# Interface mutations in a minibinder against a Corynebacterium HAD hydrolase-like protein

The target was a HAD hydrolase-like protein from Corynebacterium, and the sequence used may represent one domain of it. The binding site comprised a largely helical stretch, rich in charged side chains, and a separate loop.

Target sequence: MSSGTFLLLDIDGTLVDSFRGIRHSLLLALDELGVEHPSEEFLSTIAGPPMEQTLGRLGLDEQTARRGLHAYLRYFGESGWSMSQPYPGALDFLRRAAATPGLTVATCSSKGEGFARQTLEHFDMMEHLAFLGAAEEHGTRRTKIAVLDYVMDRLEIDPQRDTVVLVGDRIHDFEAANARSIDSIAAEWGYGRPDEYAAATHSASDFAATERILSDYFS

Starting sequence of the 86-residue minibinder: SEEAKKIYEQLDDETKEYIRQVYEYVKSEYGLEMDLSDLVDDFIDLYLEENGGEYDLDDLRDEIRVNGGVFLIVKAFKEKKEREEQ

The predicted pose of the binder on its target:
């Protein structure tokens, strides 16, 4: 019954800057639907939340939103996913975390599993992860909290016994962690606004600051 | 509809649990006020309309798993807009 030590990482906005590909794919989908493009202010908020939320915020009816989601996923699969870039320092951070004795590193992302695997493999990140926690493309695991529960079940994580820290960039990351009594670190380099960070346990301006906070948990 | 209800009862427990979990999430996050049973009826009725009154349970299960979330979220935003206009 020994305790374990776990680091759970979001992908988009934490390890990988996917904004350009998400924006590109959404705009192509809207063009296909004949829907007017939203403002740049609106577009600045679309990375992180599930695309379903974005389609609801656009005010589309159910059928148009369904068609929009299908088109978005098609364009993202054709070109959008490959427009991503790792954040500076992300791969080195993963290498160091993977080399830390006793630390199990996994993702916890609402990104679809196929795209998550594709992206992480492309950037040589997958080999540094013990487990891929992501959303099912055609299943019941589609929300951040559902992915968190899945990761905890598969890795046999018990927040009452184990040391667990979640790193993400948006409020839904912090709310999911809070709902399961897990401490969190807000990745300030991602997509979130500063007022979102209040929901997290800590915030960090870069990976070096993140590692300093983590050292208090893992030693 | 009665037909939608009968079709829903034929779905596997995992699919029923999925839509229930998504419903609770959407209700908590977006304030959805319609009953789950009414929303499921609406979803299946729309599916049938799009498919000429025919259905396949495997296809419906896939449709629910792919589109259940966006359907419920859009319904929640429509409810909010309607409340604000009254």
């Amino acid at each position: 019954m020994s305790s374990g030590t776990f680091l759970l990482l979001d992908i988009d906005g934490t390890l990988v800057d996917s904004f350009r590909g998400i924006r590109h794919s959404l705009l192509l989908a809207l063009d296909e639907l004949g829907v007017e493009h939203p403002s740049e202010e609106f577009l600045s908020t679309i990375a992180g939340p599930p695309m379903e939320q974005t389609l609801g915020r656009l005010g589309l009816d159910e059928q148009t939103a369904r068609r929009g989601l299908h088109a978005y996923l098609r364009y993202f699969g054709e070109s959008g996913w490959s427009m991503s870039q790792p954040y500076p320092g992300a791969l080195d951070f993963l290498r160091r975390a993977a080399a830390t004795p006793g630390l199990t590193v996994a993702t916890c992302s609402s990104k679809g599993e196929g795209f998550a695997r594709q992206t992480l493999e492309h950037f040589d990140m997958m080999e540094h992860l013990a487990f891929l926690g992501a959303a099912e493309e055609h299943g019941t695991r589609r929300t951040k909290i559902a992915v968190l529960d899945y990761v905890m079940d598969r890795l046999e994580i018990d927040p009452q016994r184990d040391t667990v820290v979640l790193v993400g960039d948006r409020i839904h990351d912090f709310e999911a962690a809070n709902a399961r009594s897990i401490d969190s670190i807000a990745a300030e380099w991602g997509y979130g606004r500063p007022d979102e960070y209040a929901a997290a346990t800590h915030s960090a301006s870069d990976f070096a600051a993140t590692e300093r906070i983590l050292s208090d948990y893992f030693s | 509809s009665e037909e939608a209800k009968k079709i829903y009862e034929q779905l596997d427990d995992e699919t029923k649990e999925y839509i229930r979990q998504v419903y609770e999430y959407v209700k908590s996050e977006y304030g959805l006020e319609m009953d789950l049973s009414d929303l499921v009826d609406d979803f299946i009725d729309l599916y049938l309309e799009e498919n000429g009154g025919e259905y396949d349970l495997d296809d419906l299960r896939d449709e629910i798993r792919v589109n259940g979330g966006v359907f419920l979220i859009v319904k929640a935003f429509k409810e909010k807009k309607e409340r604000e206009e009254q």

In the starting model, binder helices 3 and 4 met the helical stretch between target Glu52 and His70, while binder helix 2 reached the loop running from target His138 to Thr143. All structures and binding effects reported here were computed, not measured. Each candidate was built from and compared with the template, the best design up to that point.

## Contacts with the target loop

The first candidate combined binder Glu14 to Gln with Arg65 to Leu. Glu14 had no stable target contact, and Arg65 rested against target His138. With these mutations, the predicted association seemed to hold, and the template was kept. Gln14 remained out of contact and Leu65 only grazed target Gly139 and Thr140, suggesting that neither original side chain contributed much.

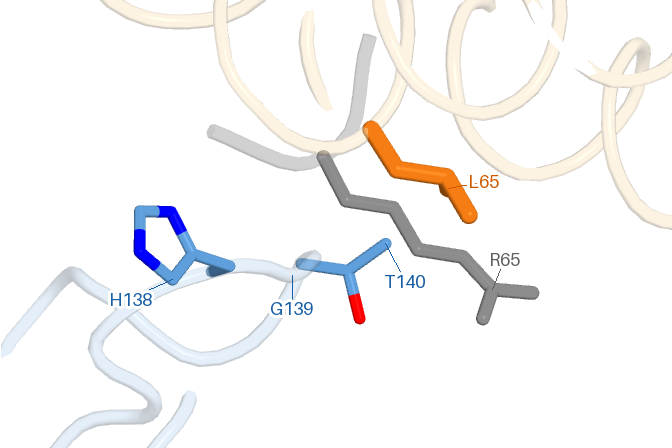
Binder Arg65 to Leu, with the old side chain in gray, the new one in orange, and target His138, Gly139 and Thr140 in blue. Dashes in these pictures mark polar contacts in a single prediction; the text follows the consensus of the predictions, so the two can differ.

Binder Tyr18 to Glu was paired with Glu50 to Gly. Tyr18 lay against target Gly139 and Thr140, while Glu50 formed a hydrogen bond with target Gln63 and a salt bridge with target Arg66. This pair greatly weakened predicted affinity. The binder could not be placed reliably on the target. Losing the aromatic ring, losing the polar contacts or loosening helix 3 with glycine could each have contributed.

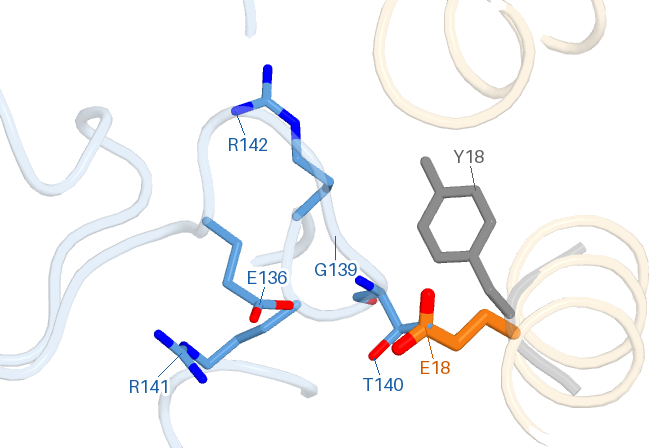
Binder Tyr18 to Glu, superimposed on the template's pose, near target Gly139, Thr140 and Arg142.

## Helix 4 and the tyrosines of helix 2

The next candidate carried binder Asn67 to Ser and Ile73 to Val. Asn67 touched target Arg66 and hydrogen-bonded to target His70, and Ile73 contacted target Glu52. The mutations were predicted to strengthen binding greatly, and this candidate became the template. Ser67 hydrogen-bonded to target Arg66, and Val73 kept the contact with target Glu52. Binder Phe43 and Glu63 also came to rest against target Arg66, with Glu63 taking over the bond to target His70. Closer engagement of this arginine may explain the gain, although neither mutation was tested alone.

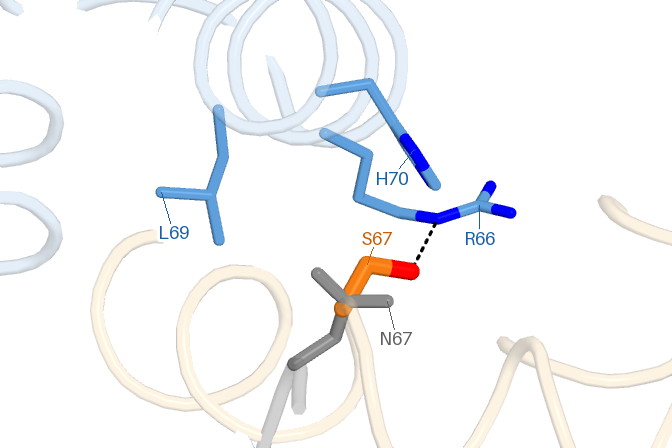
Binder Asn67 to Ser beside target Arg66, Leu69 and His70.

Binder Tyr18 to Phe was then combined with Phe71 to Leu. In the new template, Tyr18 touched target His138 and Gly139 and hydrogen-bonded to the His138 backbone, while Phe71 lay across target Glu62 and Arg66. The prediction classified this mutant as strongly affinity-reducing. Phe18 contacted target Gly139 and Thr140 without the hydrogen bond, and Leu71 reached only target Glu62. Binder Val70 also lost contact with target Arg66, as did binder Lys78 with target Glu62. The missing hydroxyl, thinner packing around the arginine, or both may have been responsible.

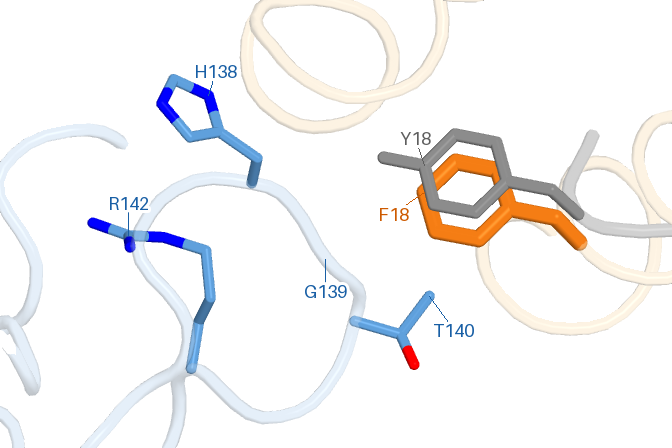
Binder Tyr18 to Phe with target His138, Gly139, Thr140 and Arg142.

Binder Tyr25 to Phe altered a ring that rested on target Arg142 and Thr143. Following this mutation, the binder was expected to bind about as strongly as before, and the template was unchanged. Phe25 retained only target Thr143, so the hydroxyl appeared dispensable. Binder Lys78 again lost its packing against target Glu62, here without evident cost.

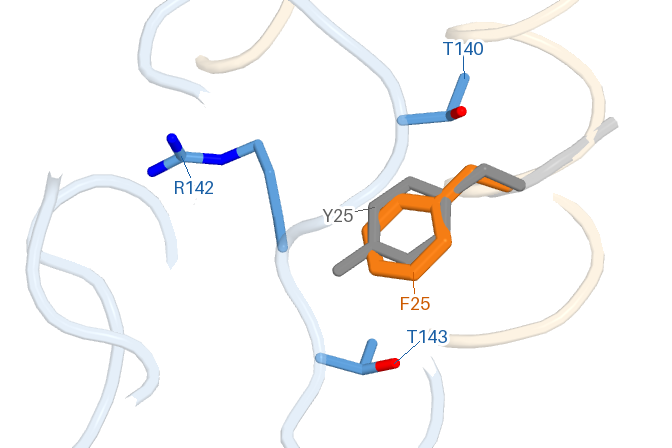
Binder Tyr25 to Phe near target Thr140, Arg142 and Thr143.

## Around target Glu62, Arg66 and His70

Binder Val66 to Glu was introduced with Phe71 to Tyr. Val66 sat against target His70 and His138, and Phe71 against target Glu62 and Arg66. With this pair, the modelled association seemed to deteriorate sharply. Glu66 still touched both histidines, but Tyr71 no longer reached the arginine. That loss, or the cost of partly burying new polar groups, could account for the result.

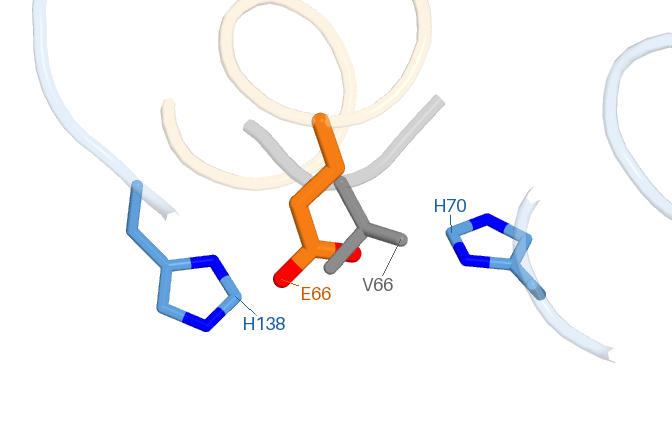
Binder Val66 to Glu with target His70 and His138.

Another candidate combined binder Glu63 to His with Lys75 to Asn. Glu63 formed a salt bridge with target Arg66 and a hydrogen bond with target His70, while Lys75 was salt-bridged to target Glu62. The combination weakened computed affinity by a large margin. His63 only brushed target Arg66, and Asn75 offered target Glu62 a hydrogen bond without an opposing charge. Binder Phe77 gained a contact with target Gln53, but target Arg66 lost its packing with binder Phe43 and its hydrogen bond to binder Ser67. Removal of the charge pairs was a plausible cause.

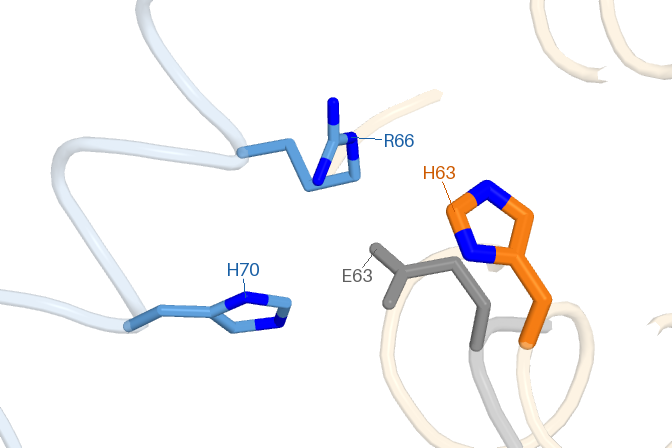
Binder Glu63 to His facing target Arg66 and His70.

## The rim near target Thr143

Binder Glu29 to Asp shortened a side chain that only skimmed target Thr143. The mutation was predicted to leave binding essentially unchanged and was not carried forward. Asp29 had no persistent target contact, consistent with a peripheral position.

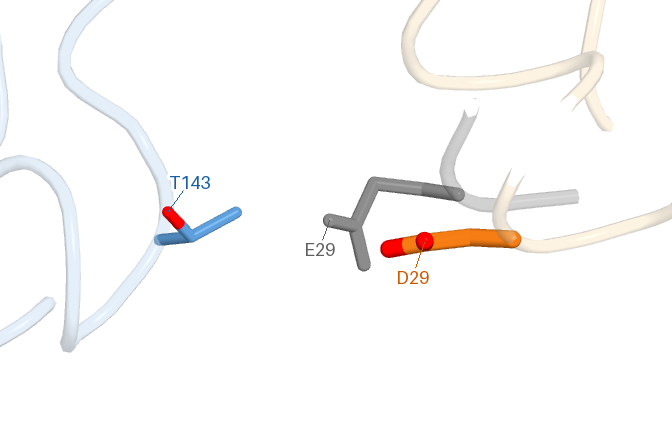
Binder Glu29 to Asp near target Thr143.

## The central face of helix 4

Binder Ser67 to Tyr replaced the residue that hydrogen-bonded to target Arg66. This mutant was classified as affinity-neutral in the prediction, and serine was retained. Tyr67 spread over target Arg66, Leu69 and His70 and hydrogen-bonded to the histidine. Meanwhile, target Arg66 lost its salt bridge with binder Glu50 and its packing with binder Phe43 and Glu63. The position evidently accommodated a large ring, whose new contacts may have offset these losses.

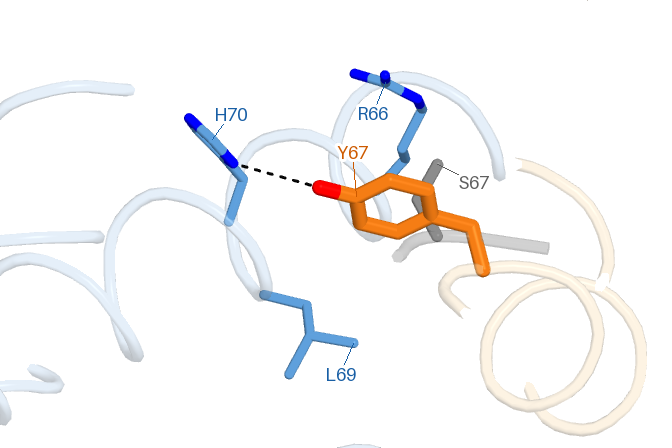
Binder Ser67 to Tyr beside target Arg66, Leu69 and His70.

Binder Val66 to His and Phe71 to Glu replaced the nonpolar side chains lying, respectively, against target His70 and His138 and against target Glu62 and Arg66. Following these mutations, the binder was predicted to bind far more weakly. No reliable bound arrangement emerged. Glu71 may have been repelled by target Glu62, although its effect could not be separated from that of binder His66.

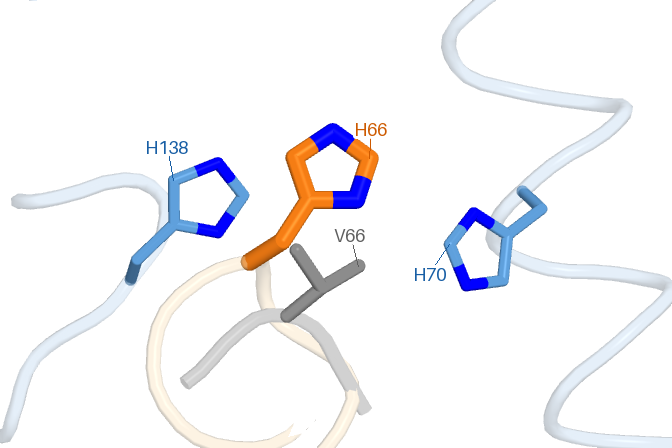
Binder Val66 to His, superimposed on the template's pose, with target His70 and His138.

Binder Val70 to Met was combined with Val73 to Tyr. Val70 nestled among target Glu52, Leu55, Ala65, Arg66 and Leu69, and Val73 touched target Glu52. With both residues enlarged, the computed association seemed to deteriorate markedly. Met70 lost target Leu69, while Tyr73 added target Gln53. Binder Phe71, Val74 and Lys78 lost their packing against target Arg66, Asp61 and Glu62, respectively, suggesting that the extra bulk disturbed the seating of the helix.

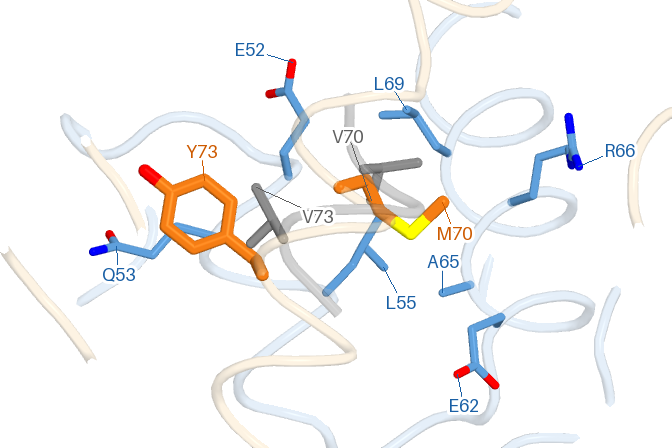
Binder Val70 to Met and Val73 to Tyr among target Glu52, Gln53, Leu55, Ala65, Arg66 and Leu69.

## The flanks of helix 4

Binder Glu63 to Asp was paired with Gly69 to Trp. Glu63 engaged target Arg66 and His70, whereas Gly69 had no stable target contact. The pair weakened predicted affinity. Asp63 kept the salt bridge to target Arg66 but lost the packing there and all contact with target His70. Trp69 reached target Glu52, Thr140 and Arg142 and hydrogen-bonded to the backbone of target Gly139. Either these additions failed to compensate for the shorter acid, or the bulky ring may have carried a cost of its own.

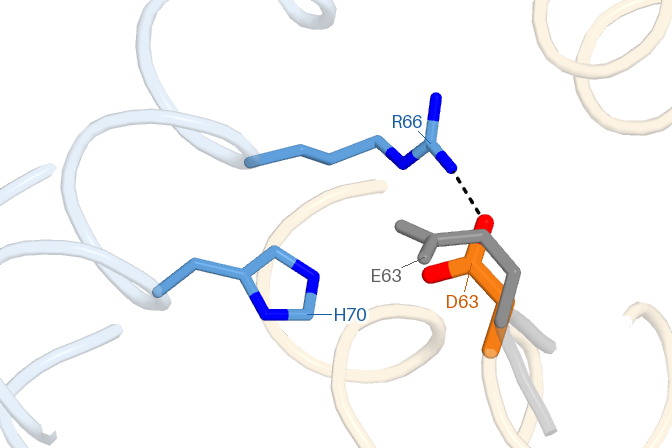
Binder Glu63 to Asp facing target Arg66 and His70.

Binder Arg65 to Ser removed a side chain that, in this template, made only glancing contact with target His138. The calculation predicted little change in binding, and the template was kept. Ser65 lightly brushed target Glu137, His138, Gly139 and Arg142. Together with the earlier leucine, this suggested that the side chain here mattered little.

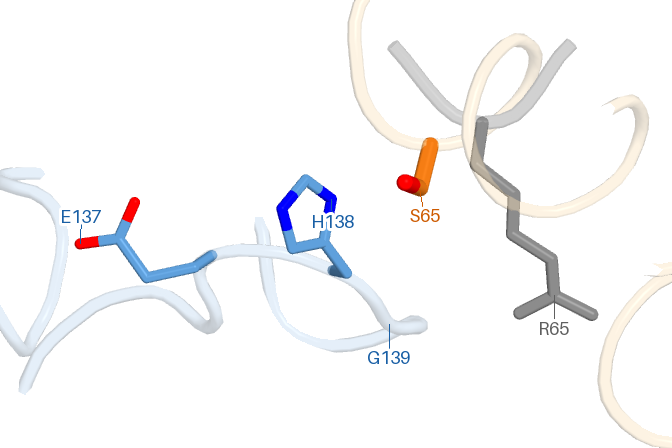
Binder Arg65 to Ser near target Glu137, His138 and Gly139.

Binder Lys75 to Met changed a residue that both lay against target Glu62 and formed a salt bridge with it. The mutant's predicted classification was strongly affinity-reducing. Met75 preserved the packing but not the salt bridge, and binder Lys78 lost its packing with the same glutamate. Because that secondary loss had been tolerated with binder Tyr25 to Phe, the missing positive charge was the likelier cause.

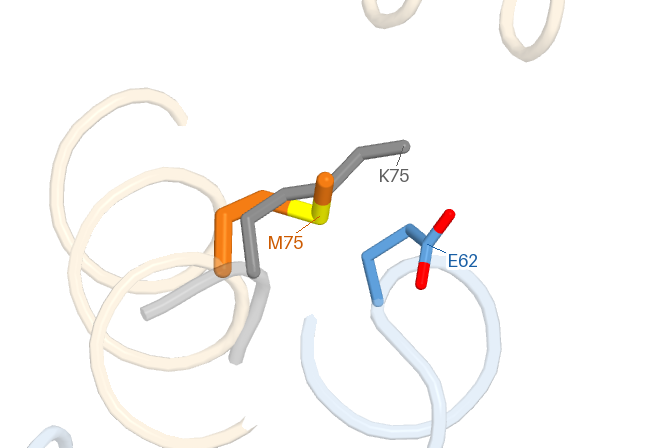
Binder Lys75 to Met beside target Glu62.

Binder Glu63 to Pro replaced the acid that linked target Arg66 and His70. Following this mutation, the binder was expected to bind much more weakly. The model gave no dependable placement on the target. Proline removes the carboxylate and also lacks the backbone NH used in helical hydrogen bonding, so lost contacts and a distorted helix 4 were both plausible explanations.

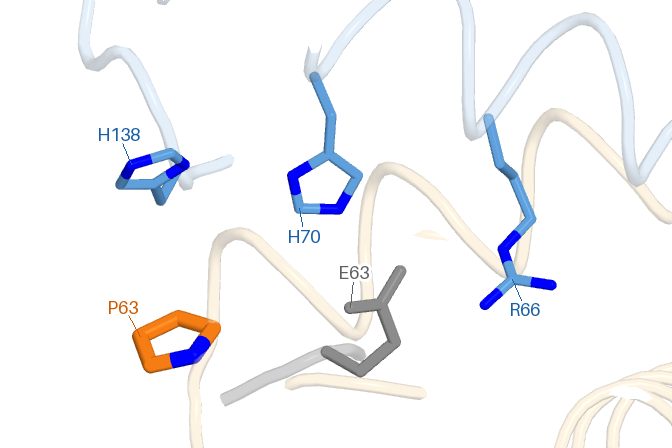
Binder Glu63 to Pro, superimposed on the template's pose, with target Arg66, His70 and His138.

Binder Gly69 to Met added a side chain at a position without lasting target contact. With this mutation, the predicted association seemed to improve, and the candidate became the template. Met69 settled against target Glu52. The added packing probably helped, as may methionine's greater preference for helices. The earlier tryptophan offered no clean comparison, because it had been accompanied by binder Glu63 to Asp.

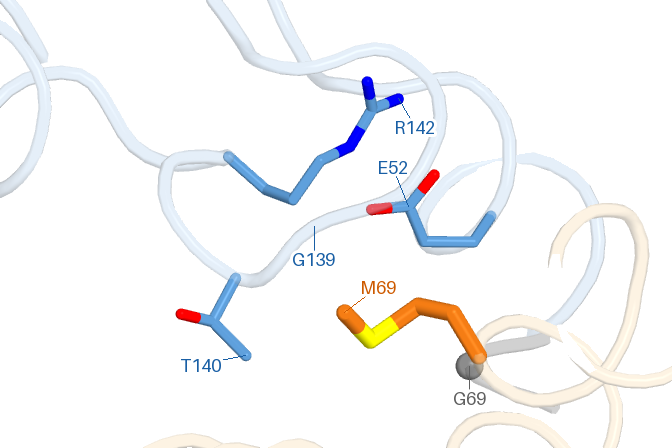
Binder Gly69 to Met with target Glu52, Gly139, Thr140 and Arg142.

## The complete interface

The best design overall carried binder Asn67 to Ser, Gly69 to Met and Ile73 to Val. It was predicted to bind far better than the starting design, and its interface was modelled with confidence.

Final sequence: SEEAKKIYEQLDDETKEYIRQVYEYVKSEYGLEMDLSDLVDDFIDLYLEENGGEYDLDDLRDEIRVSGMVFLVVKAFKEKKEREEQ

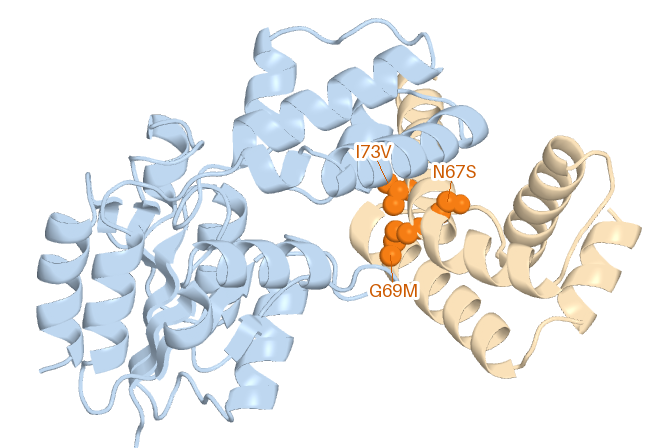
The final complex, with the target in pale blue, the binder in pale orange and the side chains that differ from the start as orange spheres.

The predictions favored an interface carried mainly by binder helix 4, with a closely fitting nonpolar face: valines at 66, 70, 73 and 74, methionine at 69 and phenylalanine at 71. They also favored complementary charges beside that face, most clearly binder Lys75 against target Glu62, and probably a full-length glutamate at binder position 63 to reach both target Arg66 and His70. Binder Phe43, Glu50 and Ser67 further surrounded target Arg66, while binder Tyr18 and a ring at position 25 covered the target loop. Binder positions 14, 29, 65 and 67 tolerated substitution.

On the binder, the predictions argued against removing the charge at 75 or placing proline at 63. Less certainly, because the evidence came from paired mutations, they also disfavored enlarging 70 and 73 together, making 66 and 71 polar, and replacing Tyr18, Glu50 or Phe71.